Client: My target is translation initiation factor SUI1 from Pleistophoridae, possibly just one domain of it. The site is a face of strands and loops, with a contribution from a helix.

The target sequence is MSHELTPMDNEKQIHVRIQQIYGKKKVTTITGIEDEMITDILKELRRKLSCGGNLSKDKKVVQLQGDYSFSIGDVLGRMLGDVKIVVHGKK

My starting minibinder, 69 residues long, is SDLSPDELERRAGELFDAYWRYLDTGDAAAVVSAFPREVLRAFYEIPARAFGFEMMERFKREIERRLAQ

Folding the sequences together gives this model.
């Protein structure tokens, strides 16, 4: 059974981070999306934001081309409904 | 080819942007062939932690093939 002490169910949170990768190029990284949904969510994010996107091999991490810290909360909220979204490093 | 460090960084950034187009088209050779070798080398040397995704690894293998020529 789950012996994981991380409060994953109570903290079913989507985490968004902005990373500066090369020069002034930024990537928006999203974690916490359920495995079953993550591929469809990536496709919809790319469509709605008109951006490049990638998915990690383990299907745990979404990577989007650009800095969407100001809009990502609204976009994801519309897709996922009642889920807590935390945007790190915002401001 | 004698690109300045700033120009090299700019061109490697352009290649980084082009990587996302490769994700849409599936054609790494078309993207990679548009850049001079020193730009490809600069991009290839970016730490691997920024490119831990399978599609990026395939992209870097095409760069590697080009540099071997």
């Amino acid at each position: 059974m789950s012996h994981e002490l991380t409060p994953m169910d109570n903290e079913k949170q989507i985490h968004v981070r902005i990373q500066q990768i090369y020069g002034k190029k930024k990537v928006t990284t999203i974690t916490g999306i359920e495995d079953e949904m993550i591929t469809d969510i990536l496709k919809e994010l790319r469509r709605k934001l008109s951006c490049g996107g990638n998915l990690s091999k383990d299907k745990k991490v979404v990577q989007l081309q650009g800095d969407y810290s100001f809009s990502i909360g609204d976009v994801l909220g519309r897709m996922l409904g009642d889920v807590k979204i935390v945007v790190h490093g915002k401001k | 080819s004698d690109l300045s460090p700033d120009e090299l960084e700019r061109r490697a950034g352009e290649l980084f942007d082009a990587y996302w187009r490769y994700l849409d088209t599936g054609d790494a050779a078309a993207v990679v062939s548009a850049f001079p070798r020193e730009v490809l080398r600069a991009f290839y040397e970016i730490p691997a932690r920024a490119f831990g995704f399978e599609m990026m690894e395939r992209f870097k293998r095409e760069i590697e093939r080009r540099l071997a020529q």

Consultant: Every structure and outcome here is computed, with no binding measurement behind it. The binder's first helix lies across the site, joined by helix 3 and the following loop. Each mutant is made from and compared with the parent, meaning the best design so far, and only a mutant that beats it is carried forward.

Client: In helix 1, A12 rests on target Y22, and F16 on target I21, K25 and V27. Do A to V at position 12 and F to W at position 16 leave the target bound more firmly?

Consultant: Yes, more firmly in the prediction, and this becomes the parent. V12 and W16 keep the same partners. The larger side chains probably cover them better, though neither mutation can take the credit alone.

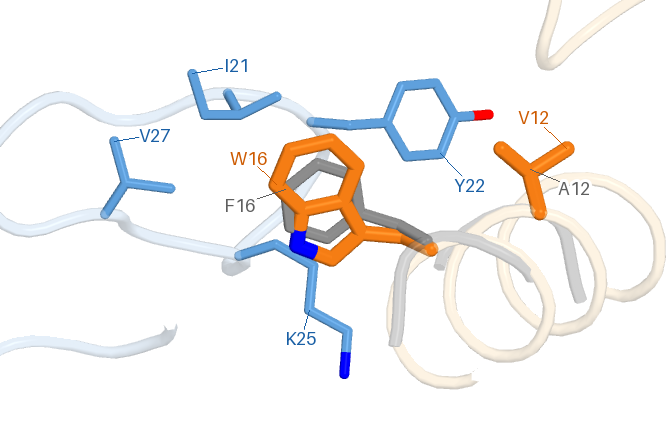
A to V at position 12 and F to W at position 16 (old side chains gray, new orange), with target I21, Y22, K25 and V27 (blue). These views use one predicted model apiece and draw its polar contacts as dashes; the text goes by what most predictions agree on, which may be fewer bonds.

Client: Y19 in helix 1 hydrogen-bonds to target N54, while binder loop residue M56 has no lasting contact. Do Y to W at position 19 and M to V at position 56 raise, lower or preserve binding?

Consultant: They lower predicted binding. Neither new residue holds the target, and binder F53 loses target L55, S56 and V61. Removing the tyrosine's hydrogen bond may contribute, as may a disturbed loop.

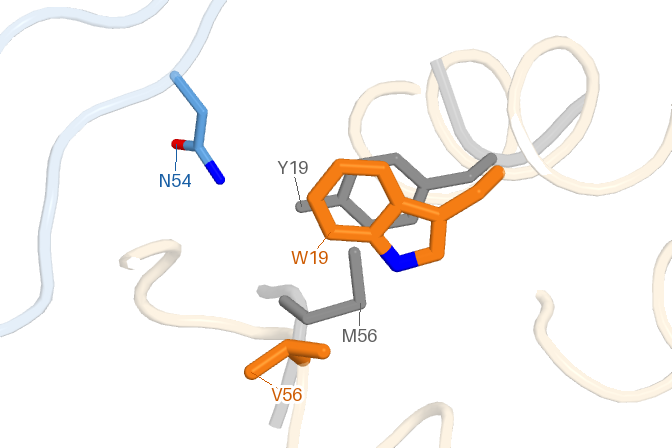
Y to W at position 19 and M to V at position 56, with target N54.

Client: What is your verdict on D to E at position 2, L to F at position 23 and P to Y at position 47? Of these, only L23 in helix 1 steadily touches the target, at N54.

Consultant: Very unfavourable; expected binding drops sharply. The mutant has no reliable placement on the target. A rigid ring might crowd target N54, but no contacts are available to confirm that.

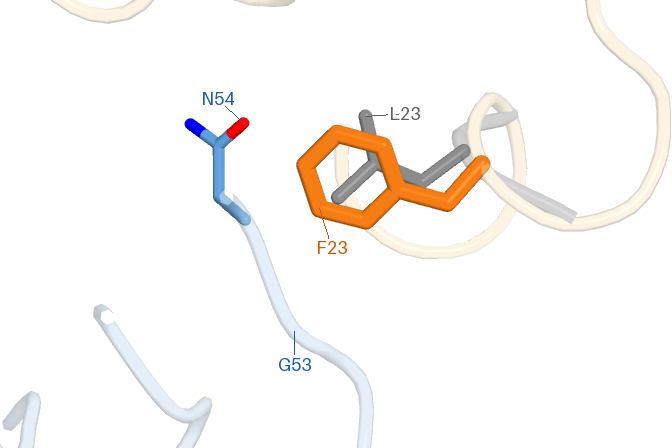
L to F at position 23, with target G53 and N54.

Client: Binder V12 touches target Y22, D24 forms a salt bridge with target R46, and P47 in helix 3 has no steady partner. After V to A at position 12, D to R at position 24 and P to Y at position 47, how well does it bind?

Consultant: Probably less well, by the prediction. The binder shifts and Y47 reaches target I21, Y22 and K25, but positions 12 and 24 lose their partners. Putting a positive charge near target R46 may outweigh the new packing.

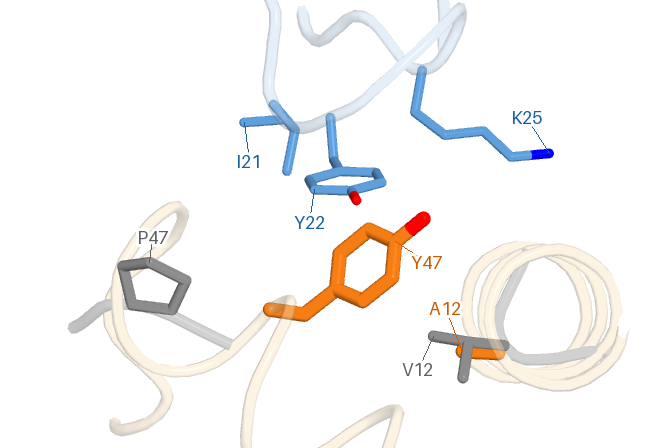
P to Y at position 47 and V to A at position 12, with target I21, Y22 and K25, the old binder overlaid on the new pose.

Client: Binder L8 grazes target Y22, D24 pairs with target R46, and binder loop residue G52 shares a backbone hydrogen bond with target K57. How would L to R at position 8, D to S at position 24 and G to V at position 52 change the interaction?

Consultant: They are predicted to weaken it greatly. All three positions lose touch with the target. Serine lacks the charge for a salt bridge, and valine may resist a backbone shape that glycine allows.

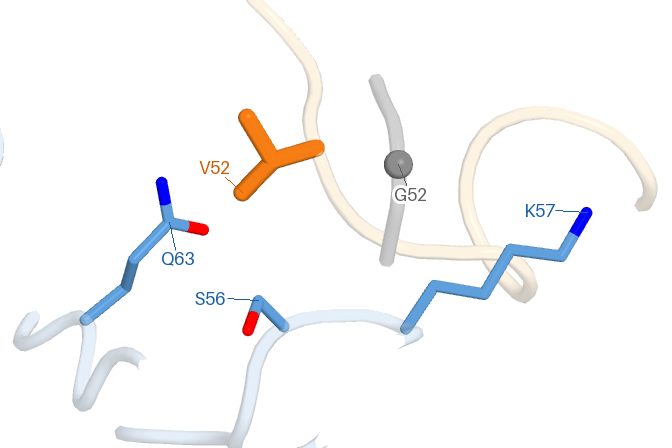
G to V at binder position 52, with target S56, K57 and Q63.

Client: In helix 1, W20 lies over target G52, G53, Q63, L64 and Q65, and L23 meets target N54. Do W to Y at position 20 and L to Q at position 23 give a firmer hold?

Consultant: No, a far looser one is predicted, with no dependable bound arrangement. The target's glycines leave backbone exposed, which plausibly suits tryptophan's broad ring better than tyrosine's, though the polar glutamine may also matter.

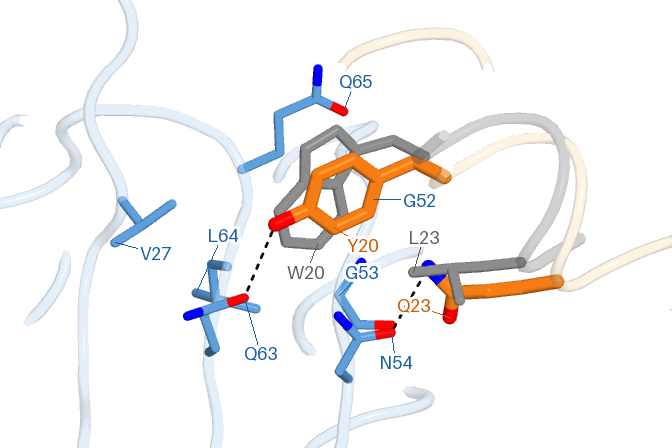
W to Y at position 20 and L to Q at position 23, with target G52, G53, N54, Q63 and Q65.

Client: E9 in helix 1 leans on target Y22. Tell me whether E to D at position 9 raises, lowers or preserves binding.

Consultant: It lowers computed binding. D9 still touches target Y22 and even adds a hydrogen bond to it, while binder F53 loses target V61. The charge is unchanged, so glutamate's extra reach probably matters.

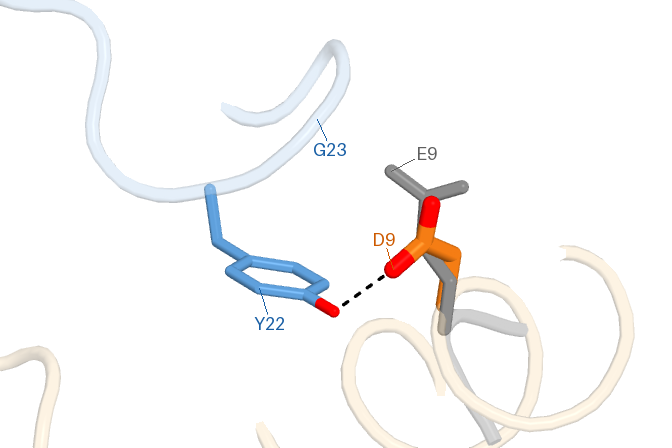
E to D at position 9, with target Y22 and G23.

Client: Binder W16 covers target I21, K25 and V27. What verdict would you give W to Y at position 16?

Consultant: Unfavourable; modelled binding goes down. Y16 keeps target I21 and K25 but misses V27. Binder F51 gains target I21, yet binder Y19 and F53 lose target N54, and the backbone bond to target K57 goes. The smaller ring seems to seat the binder differently.

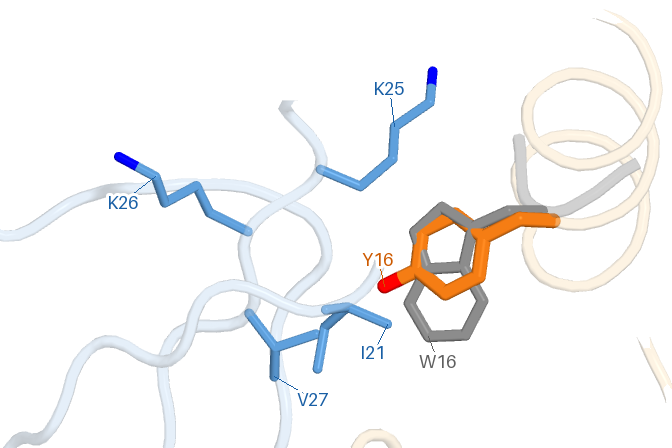
W to Y at position 16, with target I21, K25, K26 and V27.

Client: Binder loop residue F53 spans target N54, L55, S56, V61 and Q63, and E57 in helix 4 forms a salt bridge with target K57. How good is binding after F to A at position 53 and E to A at position 57?

Consultant: Far poorer, in the prediction, and the binder's placement becomes uncertain. Alanine supplies neither a broad ring nor a charge, so either loss could be responsible.

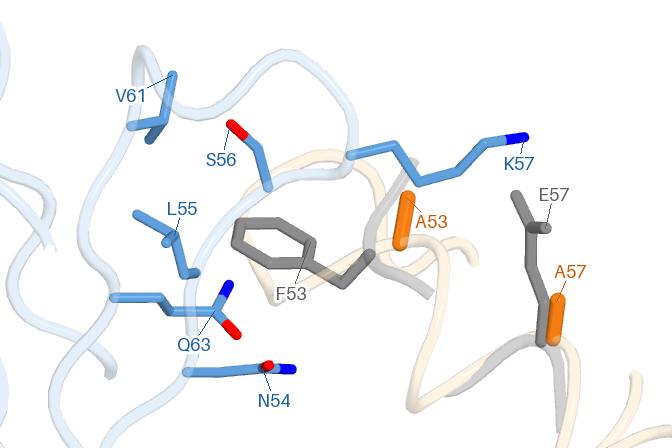
F to A at position 53 and E to A at position 57, overlaid on the earlier pose, with target N54, S56, K57, V61 and Q63.

Client: How would V to I at position 12, W to Y at position 16 and Q to A at position 69 change the interaction? V12 touches target Y22, W16 touches target I21, K25 and V27, and the terminal Q69 has no regular partner.

Consultant: They are expected to weaken it. I12 keeps target Y22 and A69 stays unengaged, but Y16 again misses target V27, and hydrogen bonds to target N54 and K57 disappear. The resemblance to the single mutant points to the tyrosine.

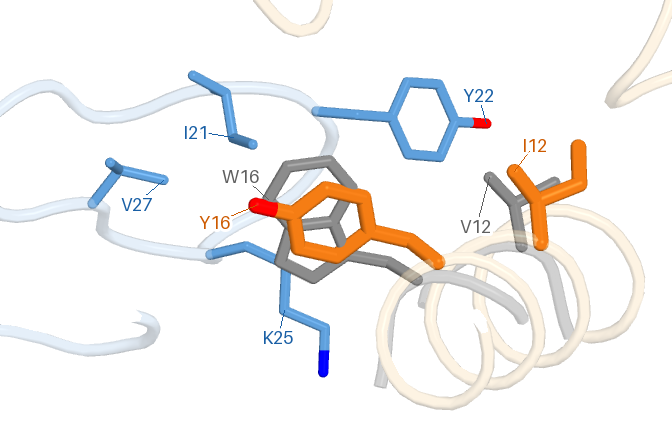
V to I at position 12 and W to Y at position 16, with target I21, Y22, K25 and V27.

Client: R49, in the loop after helix 3, only brushes target Q19 and Q20. I'm curious whether R to N at position 49 leaves the target bound more firmly.

Consultant: Yes, much more firmly by the prediction, making this the new parent. N49 merely grazes target I21, so the contacts don't explain the gain. Perhaps asparagine suits the loop's shape, or removing a positive charge helps beside a lysine-rich surface.

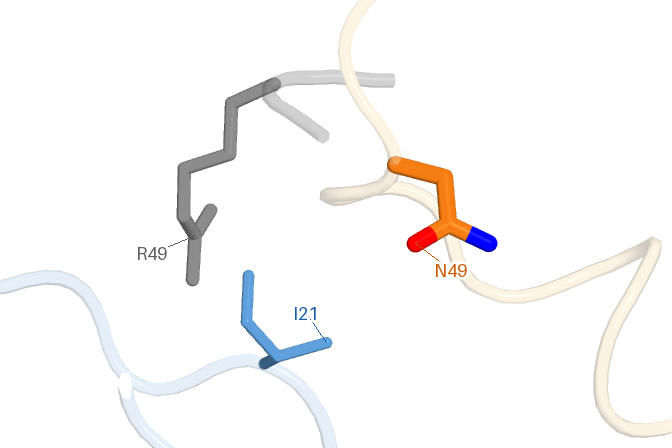
R to N at position 49, with target I21, the old binder overlaid on the new pose.

Client: Binder E9 rests on target Y22 and G23, A48 in helix 3 skims target I21, and F53 covers target N54 through S56, V61 and Q63. Do E to Q at position 9, A to Q at position 48 and F to L at position 53 raise, lower or preserve binding?

Consultant: They lower predicted binding greatly. Q9 keeps only target Y22, Q48 has no stable contact, and L53 scarcely reaches its patch. Binder F51 gains target T29 and V61, apparently too little to replace the lost packing.

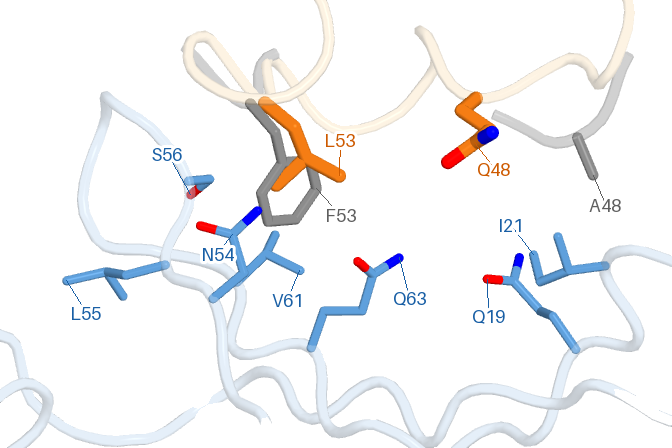
F to L at position 53 and A to Q at position 48, with target I21, N54, L55, S56 and Q63.

Client: What is your verdict on W to L at position 20 and F to L at position 53? W20 covers target G52 through N54 and Q63 through Q65, and F53 covers the patch I just described.

Consultant: Strongly unfavourable; computed binding falls steeply, and no convincing complex emerges. Leucine is hydrophobic too, which suggests that at least one of these positions needs a ring's size and flatness.

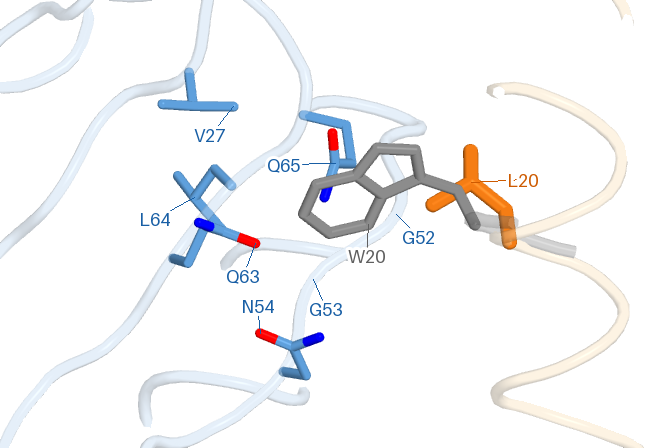
W to L at position 20, with target G52, G53, N54, Q63, L64 and Q65.

Client: Binder E9 meets target Y22 and G23, I46 in helix 3 meets target I21 and Y22, and loop residue E54 meets target K57. After E to A at position 9, I to Q at position 46 and E to D at position 54, how well does it bind?

Consultant: It is expected to bind much less well, with no clear docking position. Shortening two side chains and making the third polar may loosen both ends of the interface.

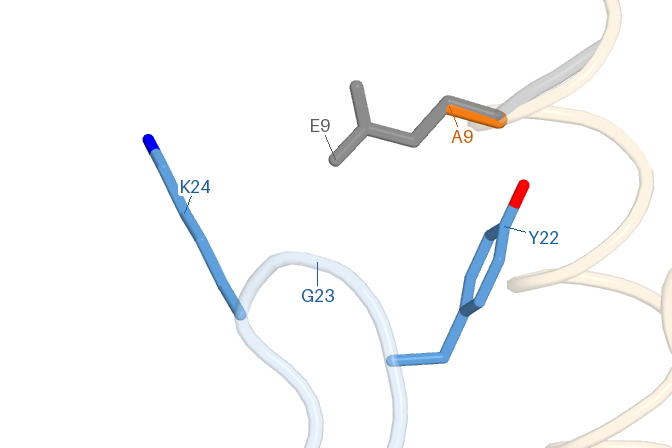
E to A at position 9, overlaid on the earlier pose, with target Y22, G23 and K24.

Client: How would E to R at position 9 and G to D at position 52 change the interaction? E9 lies against target Y22 and G23, and binder G52 bonds to the backbone of target K57.

Consultant: They would weaken it severely in the prediction, leaving the contacts unresolved. Arginine may be repelled by the lysines near target Y22, and aspartate may strain the binder's loop.

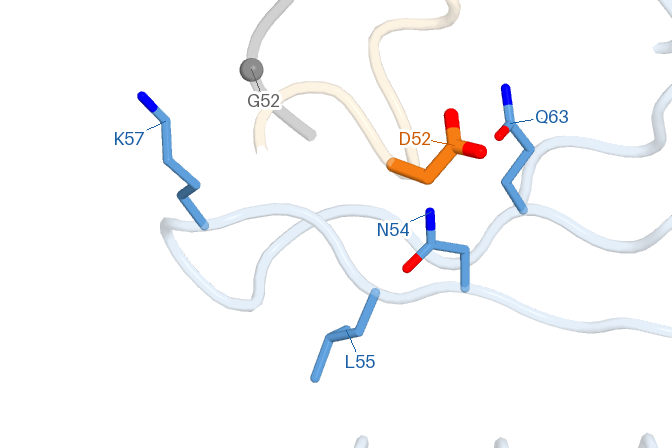
G to D at binder position 52, overlaid on the earlier pose, with target N54, L55, K57 and Q63.

Client: Binder E9 and V12 share target Y22, and W16 sits on target I21, K25 and V27. Is the hold firmer with E to R at position 9, V to L at position 12 and W to Y at position 16?

Consultant: No, the modelled hold is far weaker, with no trustworthy pose. Tyrosine already does harm alone, and the reversed charge or reshaped position 12 may add to it.

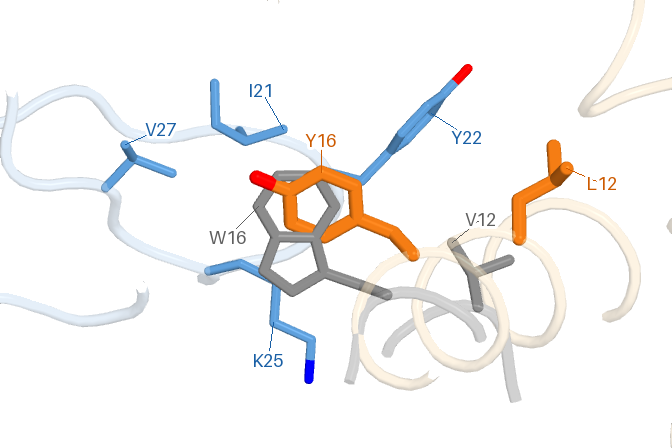
V to L at position 12 and W to Y at position 16, with target I21, Y22, K25 and V27.

Client: Binder V12 contacts target Y22, while P47 and M56 have no steady partners. Do V to I at position 12, P to Y at position 47 and M to D at position 56 raise, lower or preserve binding?

Consultant: They raise predicted binding, and this becomes the parent. I12 keeps target Y22, Y47 reaches target I21, and D56 stays unengaged. The binder shifts, bringing its A50 and F53 onto target I21 and its E54 onto target S56. In exchange, W16 leaves target I21, and binder Y19 and G52 lose their hydrogen bonds to the target. Burying I21 more fully may explain the gain, but no mutation is isolated, and both I12 and Y47 also occur in poorer mutants.

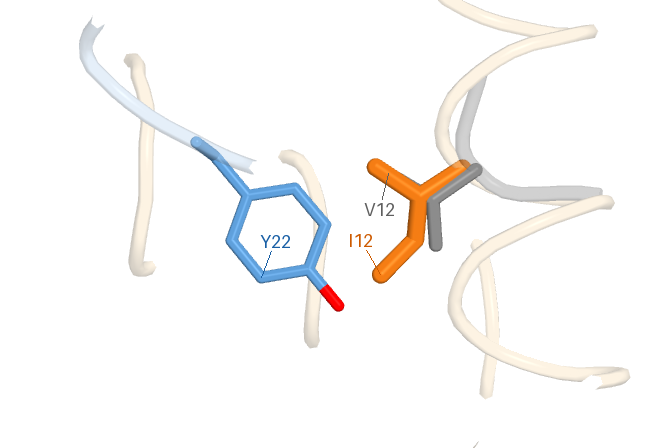
V to I at position 12, with target Y22.

Client: Binder E9 now touches target Y22, and W16 target K25 and V27. Binder E54 lies against target S56 and K57, hydrogen-bonds to the K57 backbone, and uses its own backbone to bond with target Q63. What is your verdict on E to R at position 9, W to F at position 16 and E to G at position 54?

Consultant: Very unfavourable; predicted binding plunges, and the binder has no settled position. A reversed charge, a smaller ring and a missing side chain could each contribute.

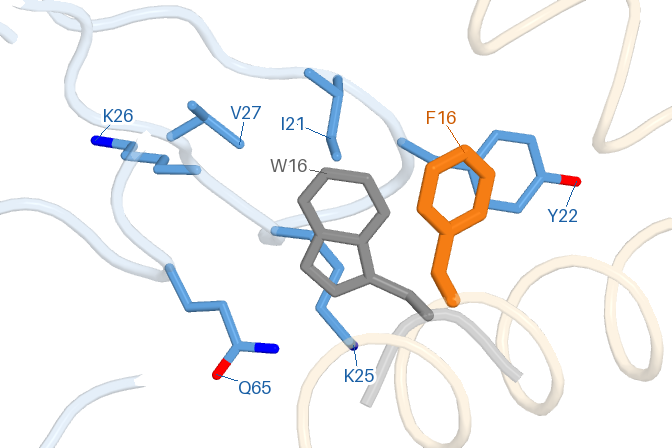
W to F at position 16, with target I21, Y22, K25, V27 and Q65.

Client: Binder Y47 rests on target I21, and E54 engages target S56, K57 and Q63. After Y to F at position 47 and E to G at position 54, how well does it bind?

Consultant: Probably less well, as modelled. F47 touches target I21 and Y22, and binder E9 gains a hydrogen bond to Y22, but G54 keeps only its backbone bond to target Q63. Binder D17 loses its salt bridge to target K25, and A50 leaves target I21. The missing glutamate side chain is a plausible cause, though the two mutations aren't separated.

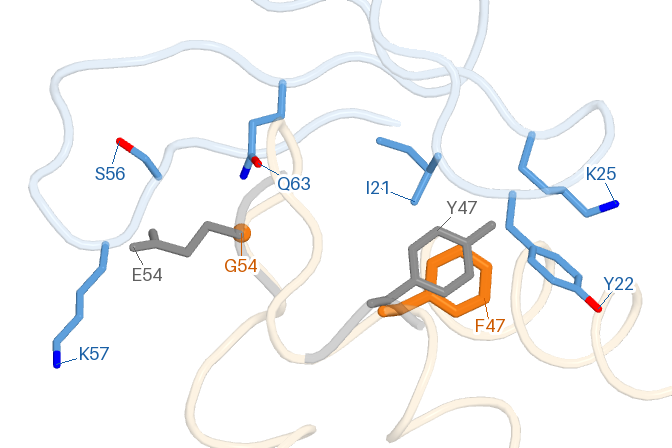
Y to F at position 47 and E to G at position 54, with target I21, Y22, K25, S56, K57 and Q63.

Client: Which design is best overall?

Consultant: The current parent, which differs from the start by I12, W16, Y47, N49 and D56. It is predicted to bind far better than the starting design, with a confidently modelled interface.

Its sequence is SDLSPDELERRIGELWDAYWRYLDTGDAAAVVSAFPREVLRAFYEIYANAFGFEMDERFKREIERRLAQ

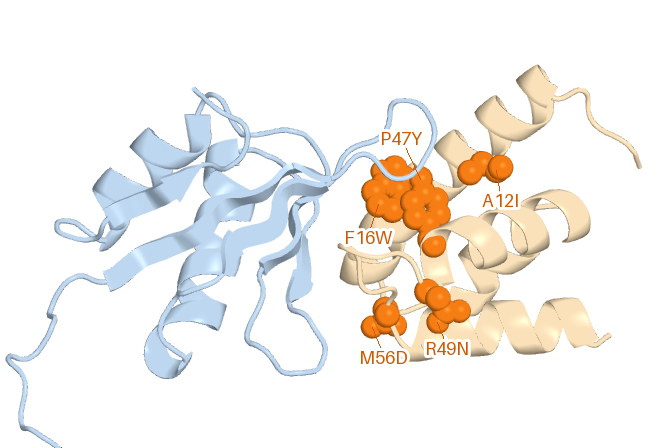
The whole final complex, target pale blue and binder pale orange, with side chains that differ from the start as orange spheres.

Client: So what does this target want from a binder?

Consultant: The predictions favor broad aromatic side chains at the centre: binder W16 on target K25 and V27, W20 over target G52, G53 and Q63 through Q65, and F53 on target I21, V27 and Q63. They also favor enclosing target I21 and Y22, with binder Y47 and A50 on the first and E9, I12 and I46 on the second. Binder L23 adds packing on target N54.

Around that core they favor acidic residues facing the target's basic ones: binder D17 with target K25, D24 with target R46, and E54 with target K57. Asparagine in place of arginine at binder position 49 is the one gain traced to a single mutation, despite its scant contact.

The predictions argue directly against aspartate at binder position 9 and tyrosine at 16. Less certainly, because the evidence comes from combined mutations, they argue against shrinking binder W20, F53 or E54, replacing binder G52, and putting arginine at 9 or 24.